Designing a nanobody against a Pseudoruegeria DUF1127 protein

A histidine, the only aromatic residue in the site, stood among leucines, isoleucines and acidic side chains on our target, a DUF1127 domain-containing protein from Pseudoruegeria. Every structure and every effect on binding here was predicted by computer, not measured.

The target was: MAYINTAAHNEFAPLRRAAELLEGFKAKRELRRKYLELYNELDALSDRDLNDIGISRYNIADIARKHVYGA

The starting nanobody was: QVQLQESGGGLVQAGGSLRLSCAVSGSGLLPLGMGWYRQAPGKQREFVASININDNISYRDSVKGRFTISRDNAKNTVYLQMNSLKPEDTAVYYCNAQVYPLGRRGKVYDYWGQGTQVTVSS

Residues were numbered sequentially along each chain, without an antibody scheme. Initially, the binder's CDR1 loop placed Leu30 against target Leu38, Leu42 and that histidine, His67, and Leu32 against target Ile53. The binder's own Ile53, in CDR2, met target Ile55 and Ile63, while CDR3 hydrogen-bonded to target Glu41.

1. In the p.Leu32Ile/p.Ile53Met/p.Leu102Ser mutant, predicted recognition of the target was poorer. The original side chains had covered the target's isoleucines and, from CDR3, its Glu37 and Glu41. Disturbed packing was a plausible cause, but the mutant could not be placed reliably. The starting nanobody remained the working design.

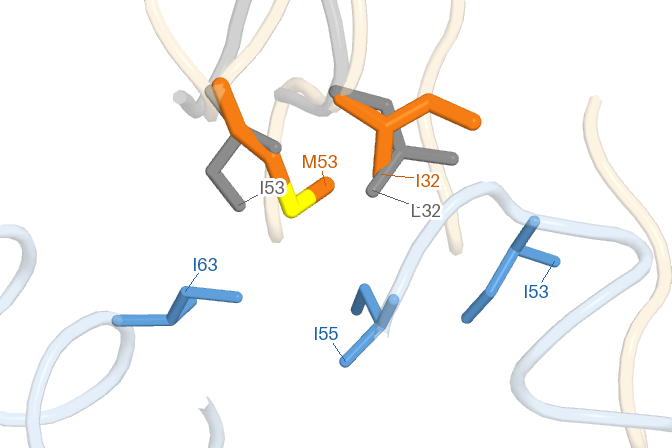
Binder substitutions p.Leu32Ile/p.Ile53Met beside target Ile53, Ile55 and Ile63, with old side chains gray, new ones orange and target residues blue. Dashes in these pictures mark polar contacts in a single prediction; a bond that most other predictions lack is treated as absent in the text.

2. Next came p.Asp55Tyr/p.Gly106Leu, predicted to bind about as strongly as the working design. Where the old residues had only grazed the surface, Tyr55 in CDR2 lay against target Lys66 and Leu106 in CDR3 against target Asp49. This extra contact with charged residues brought no evident benefit, and neither substitution was kept.

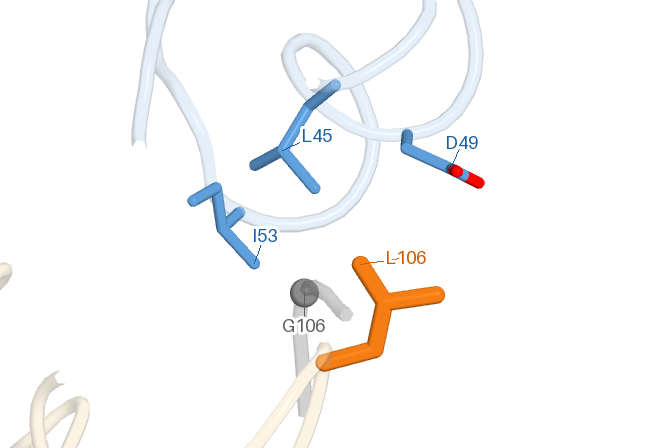
Binder substitution p.Gly106Leu with target Leu45, Asp49 and Ile53.

3. The modelling suggested that p.Leu30Gly/p.Pro31Val/p.Asn54Leu might render the nanobody less potent at binding. No dependable complex emerged. Glycine removed the CDR1 side chain that had spanned target Leu38, Leu42 and His67, probably a greater loss than the glancing contacts of binder Pro31 and Asn54. The mutant was dropped.

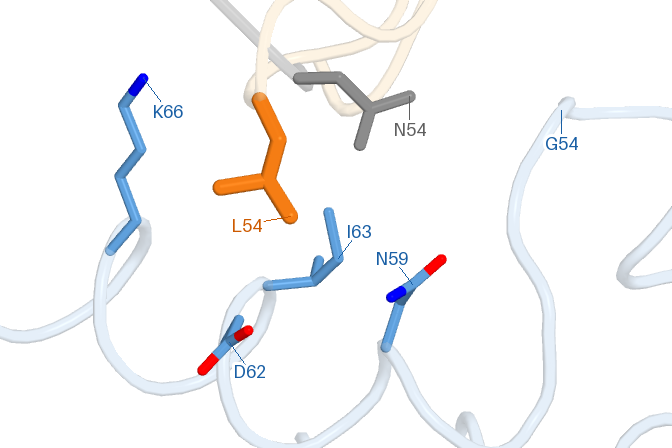
Binder substitution p.Asn54Leu with target Gly54, Asn59 and Ile63.

4. The substitutions p.Leu29Ile/p.Asn54Leu/p.Val108Leu left a far stronger predicted binder, which became the working design. In CDR2, Leu54 settled against target Asn59 and Ile63, plausibly burying surface that asparagine had only skimmed. Binder Ile29 kept the backbone hydrogen bond to target His67, and binder Leu108 stayed on target Ile53. Elsewhere, binder Leu32 reached target Ile55, and binder Asp55 formed a salt bridge with target Lys66. No single substitution could be credited.

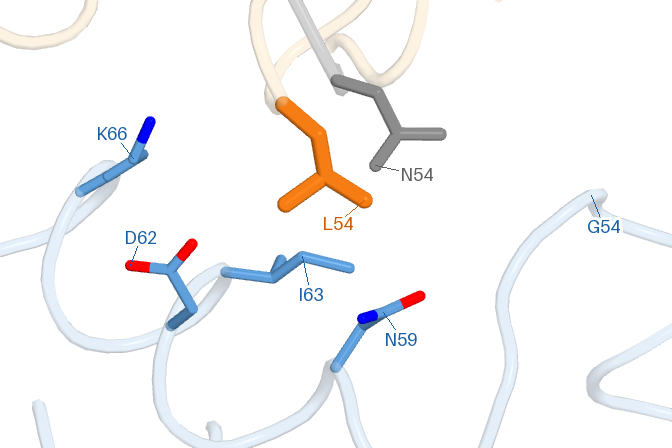
Binder substitution p.Asn54Leu with target Asn59, Ile63 and Lys66.

5. In the p.Tyr100Trp/p.Leu102His/p.Gly103His mutant, computed recognition was far poorer. Binder residue 100 traded target Leu45 and Ile53 for Leu38 and Glu41 as the nanobody shifted. Neither new histidine held a steady contact, whereas both predecessors had engaged target Glu41. The bulkier CDR3 apparently fitted badly and was discarded.

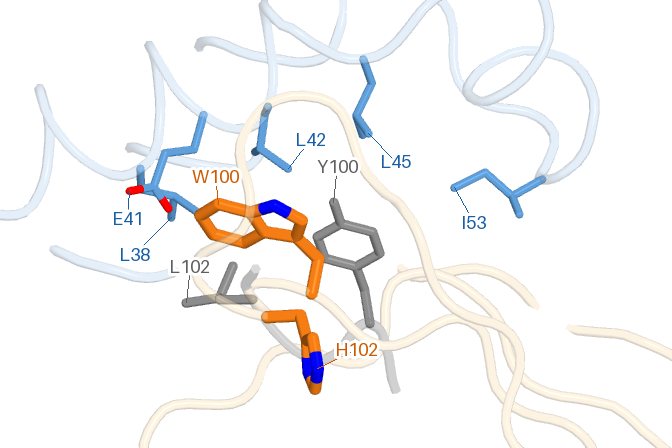
Binder substitutions p.Tyr100Trp/p.Leu102His with target Leu38, Glu41, Leu42, Leu45 and Ile53.

6. On evaluation, p.Leu32Arg/p.Tyr100Leu was expected to bind far more weakly, and was set aside. Binder Leu32 had rested on target Ile53 and Ile55, and binder Tyr100 on target Leu42, Leu45 and Ile53. A charge would probably suit that greasy patch poorly, though there was no trustworthy structure to check.

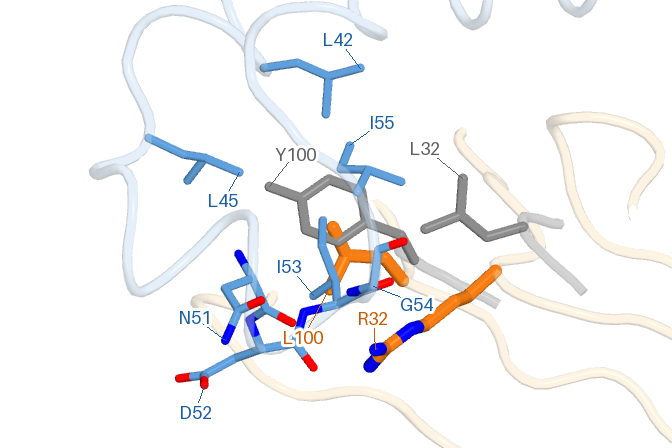
Binder substitutions p.Leu32Arg/p.Tyr100Leu, overlaid on the earlier design's pose, with target Leu42, Leu45, Ile53 and Ile55.

7. By prediction, p.Leu30Trp/p.Ile53Tyr/p.Leu54Glu made binding less potent, so the working design stood. Binder Trp30 added target Ile55 to its contacts, and binder Tyr53 hydrogen-bonded to the backbone of target Gly54. However, binder Glu54 gave up the packing on target Asn59 and Ile63, and binder Leu32 lost its isoleucine partners. The larger rings may have gained contacts at a neighbour's expense.

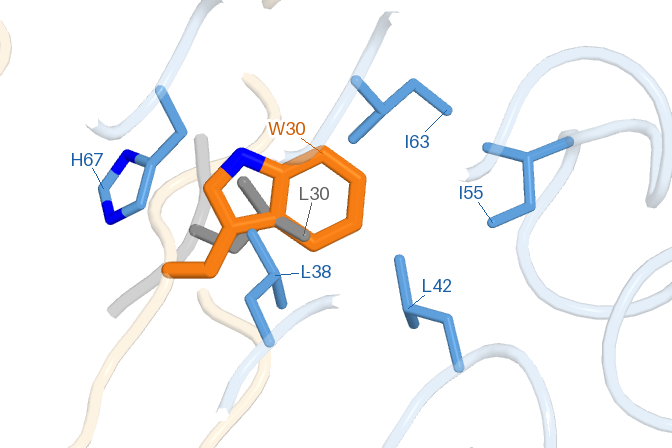
Binder substitution p.Leu30Trp with target Leu38, Leu42, Ile55, Ile63 and His67.

8. The combination p.Leu32Ser/p.Ile53Leu/p.Tyr100Phe left a far weaker modelled binder, with no reliable placement, and was not kept. Two substitutions were conservative, so suspicion fell on serine, which was probably too small and polar to cover target Ile53 and Ile55 as leucine had.

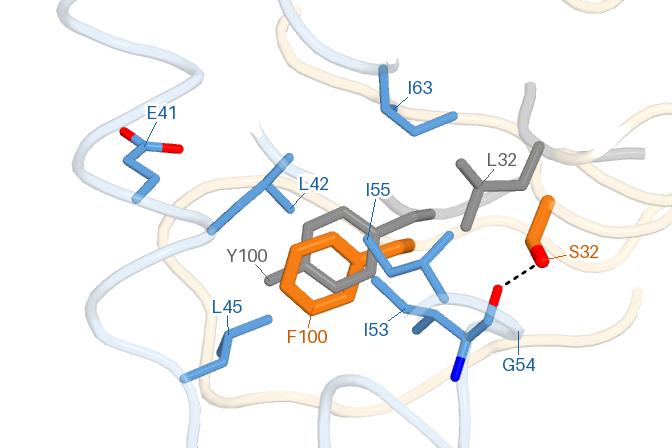
Binder substitutions p.Leu32Ser/p.Tyr100Phe with target Leu42, Leu45, Ile53 and Ile55.

9. In the p.Ile57Pro/p.Tyr100Leu mutant, predicted recognition was better, and both substitutions were carried forward. The smaller Leu100 retained only target Leu42, and CDR2 position 57 had no steady contact before or after. The nanobody shifted, losing its backbone bond to target His67, while binder Asn52 gained hydrogen bonds to the backbone of target Ile53 and Gly54. This reseating may have explained the gain. Since Leu100 was tolerated here, Arg32 became the likelier culprit in mutant 6.

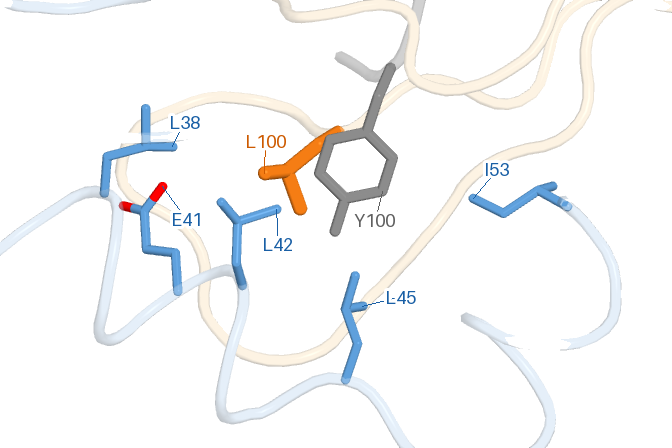
Binder substitution p.Tyr100Leu with target Leu42, Leu45 and Ile53.

10. Then came p.Asn52Asp/p.Arg105Glu/p.Gly106Leu, computed to bind more weakly and rejected. Binder Asp52 lost the bonds to the target backbone, perhaps because aspartate lacks asparagine's hydrogen-donating amide. Binder position 105 stayed out of contact. The nanobody shifted, and although its Leu106 now lay on target Leu45, Asp49 and Ile53, that did not compensate.

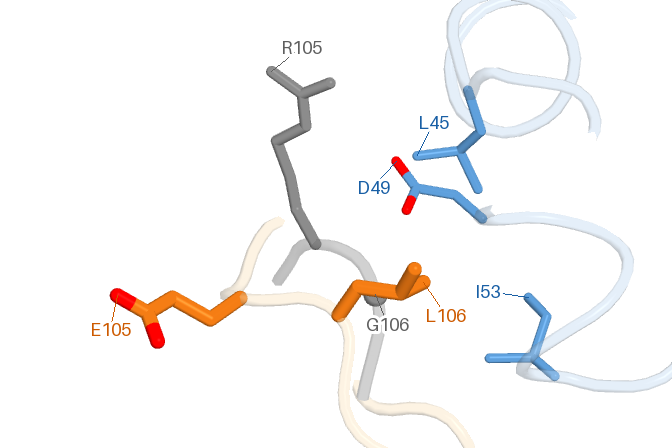
Binder substitutions p.Arg105Glu/p.Gly106Leu, with the old binder overlaid on the new pose, beside target Leu45, Asp49 and Ile53.

11. The prediction was that p.Leu32Ile/p.Ile53Trp/p.Gly106Thr might render binding far less potent. Binder Leu32 had fitted against target Leu42 and Ile53, and binder Ile53 against target Ile63. Their replacements were still hydrophobic, suggesting that shape mattered too, but no credible complex was available to confirm it. The working design was unchanged.

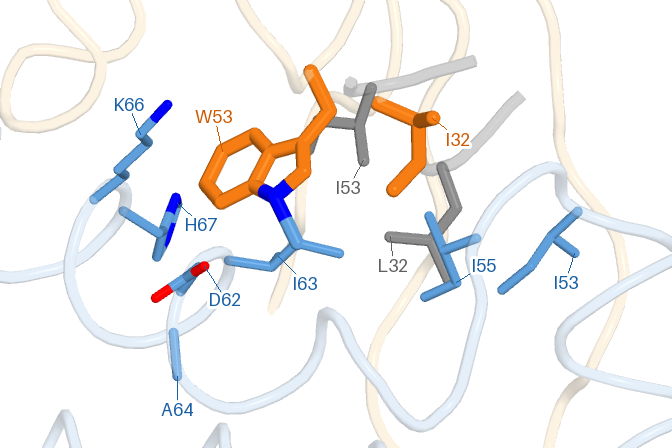
Binder substitutions p.Leu32Ile/p.Ile53Trp with target Ile53, Ile55, Ile63 and His67.

12. Introducing p.Leu30Gln/p.Asn52Val/p.Leu102Asn left a far weaker predicted binder, which was discarded. Polar amides replaced leucines near target Leu38 and His67, while valine's side chain could not hydrogen-bond to the backbone of target Ile53 and Gly54. Either mismatch could have contributed, though the mutant's placement was too uncertain to tell.

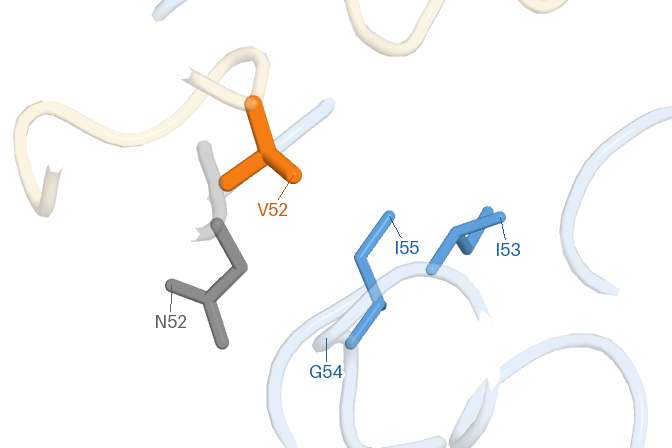
Binder substitution p.Asn52Val with target Ile53, Gly54 and Ile55.

13. In the p.Ser58Asn/p.Leu102Ile/p.Arg105Gly mutant, modelled recognition was better, making it the working design. In CDR3, Ile102 nestled against target Leu38 and His67, which leucine had only brushed. Binder Gly105 gained a backbone hydrogen bond to target Glu41, perhaps through glycine's conformational freedom. Position 58 in CDR2 remained out of contact, and the individual effects were not separated.

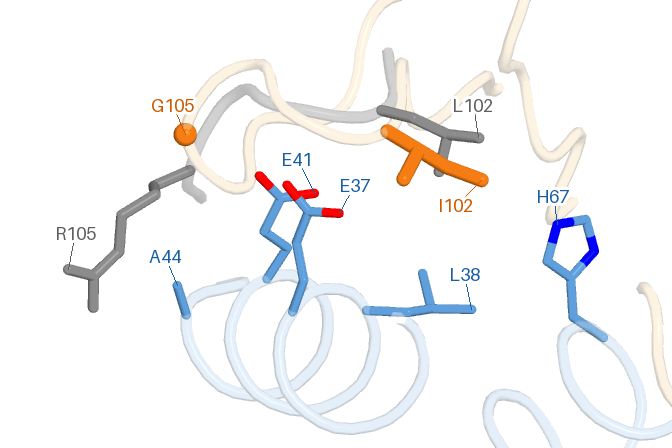
Binder substitutions p.Leu102Ile/p.Arg105Gly with target Leu38, Glu41 and His67.

14. When evaluated, p.Gly33Leu/p.Gln98Lys/p.Asp110Ser was predicted to bind about as strongly as the working design, and was not adopted. Leu33 in CDR1 newly touched target Ile53, Lys98 in CDR3 lay on it as glutamine had, and binder position 110 stayed uninvolved. Perhaps that isoleucine was already adequately covered.

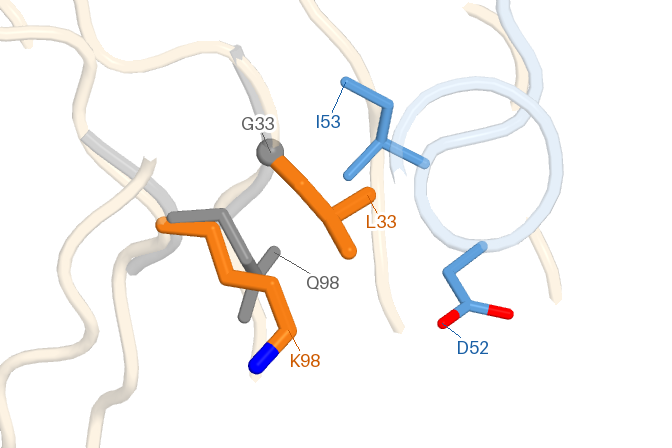
Binder substitutions p.Gly33Leu/p.Gln98Lys with target Asp52 and Ile53.

15. In the modelling, p.Gly33Leu/p.Asp55Gly/p.Gln98Lys rendered the nanobody about equally potent at binding. Binder Leu33 again reached target Ile53, while binder Lys98 only skimmed it. Binder Asp55 no longer had a steady partner, so its removal plausibly cost little. Nothing was carried forward.

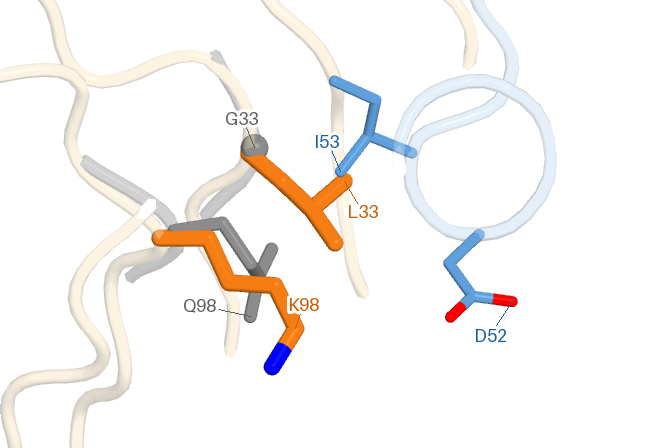
Target Asp52 and Ile53 beside binder substitutions p.Gly33Leu/p.Gln98Lys.

16. On its own, p.Gly33Leu/p.Gln98Lys left a roughly equally good predicted binder. Binder Leu33 and Leu108 gained contact with target Ile53 as binder residue 98 loosened its hold, apparently an even exchange. The working design was retained.

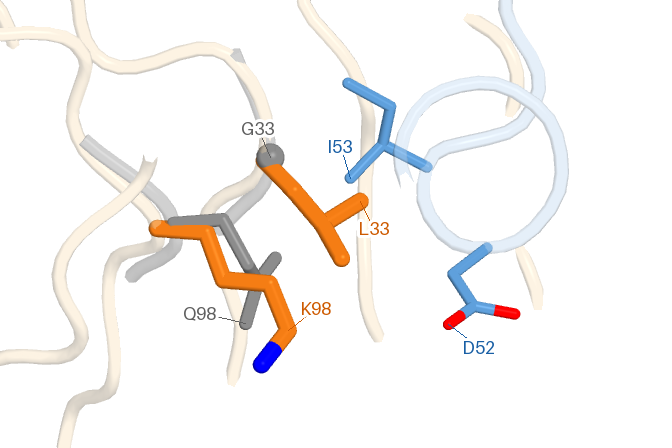
Binder substitutions p.Gly33Leu/p.Gln98Lys near target Asp52 and Ile53.

The best design overall was mutant 13, predicted to bind far better than the start. It carried p.Leu29Ile/p.Asn54Leu/p.Ile57Pro/p.Ser58Asn/p.Tyr100Leu/p.Leu102Ile/p.Arg105Gly/p.Val108Leu.

Its sequence was: QVQLQESGGGLVQAGGSLRLSCAVSGSGILPLGMGWYRQAPGKQREFVASINILDNPNYRDSVKGRFTISRDNAKNTVYLQMNSLKPEDTAVYYCNAQVLPIGRGGKLYDYWGQGTQVTVSS

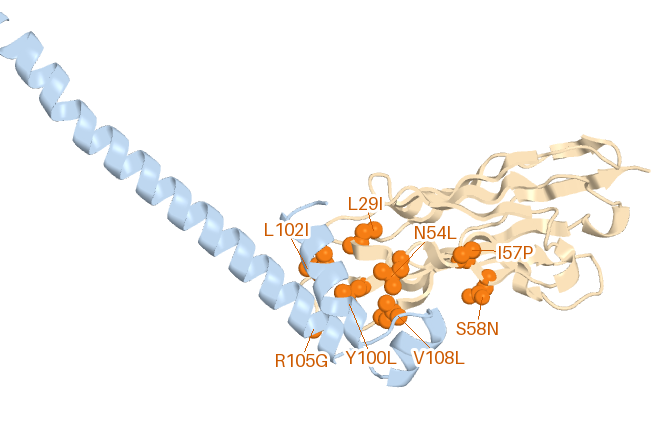
The whole final complex, with the target pale blue, the binder pale orange and side chains that differ from the start as orange spheres.

So what did this target want? The predictions favored medium-sized aliphatic side chains over its hydrophobic face. Binder Leu30 and Ile102 covered target Leu38 and His67, binder Leu32 and Leu100 shared target Leu42, and Leu32 also reached target Ile53 and Ile55. Binder Ile53 and Leu54 covered target Ile63. The favored polar contacts involved backbone: binder Asn52 bonded to the main chain of target Ile53 and Gly54, and the main chain of binder Gly103, Arg104 and Gly105 held target Glu41.

The predictions disfavored every mutant that replaced binder Leu30, Leu32, Asn52 or Ile53, or put a polar residue at binder position 102, although those substitutions always came with others. They argued against charges or large rings in place of the central aliphatic residues, and gave no clear reward for extra packing on target Asp49, Ile53 or Lys66.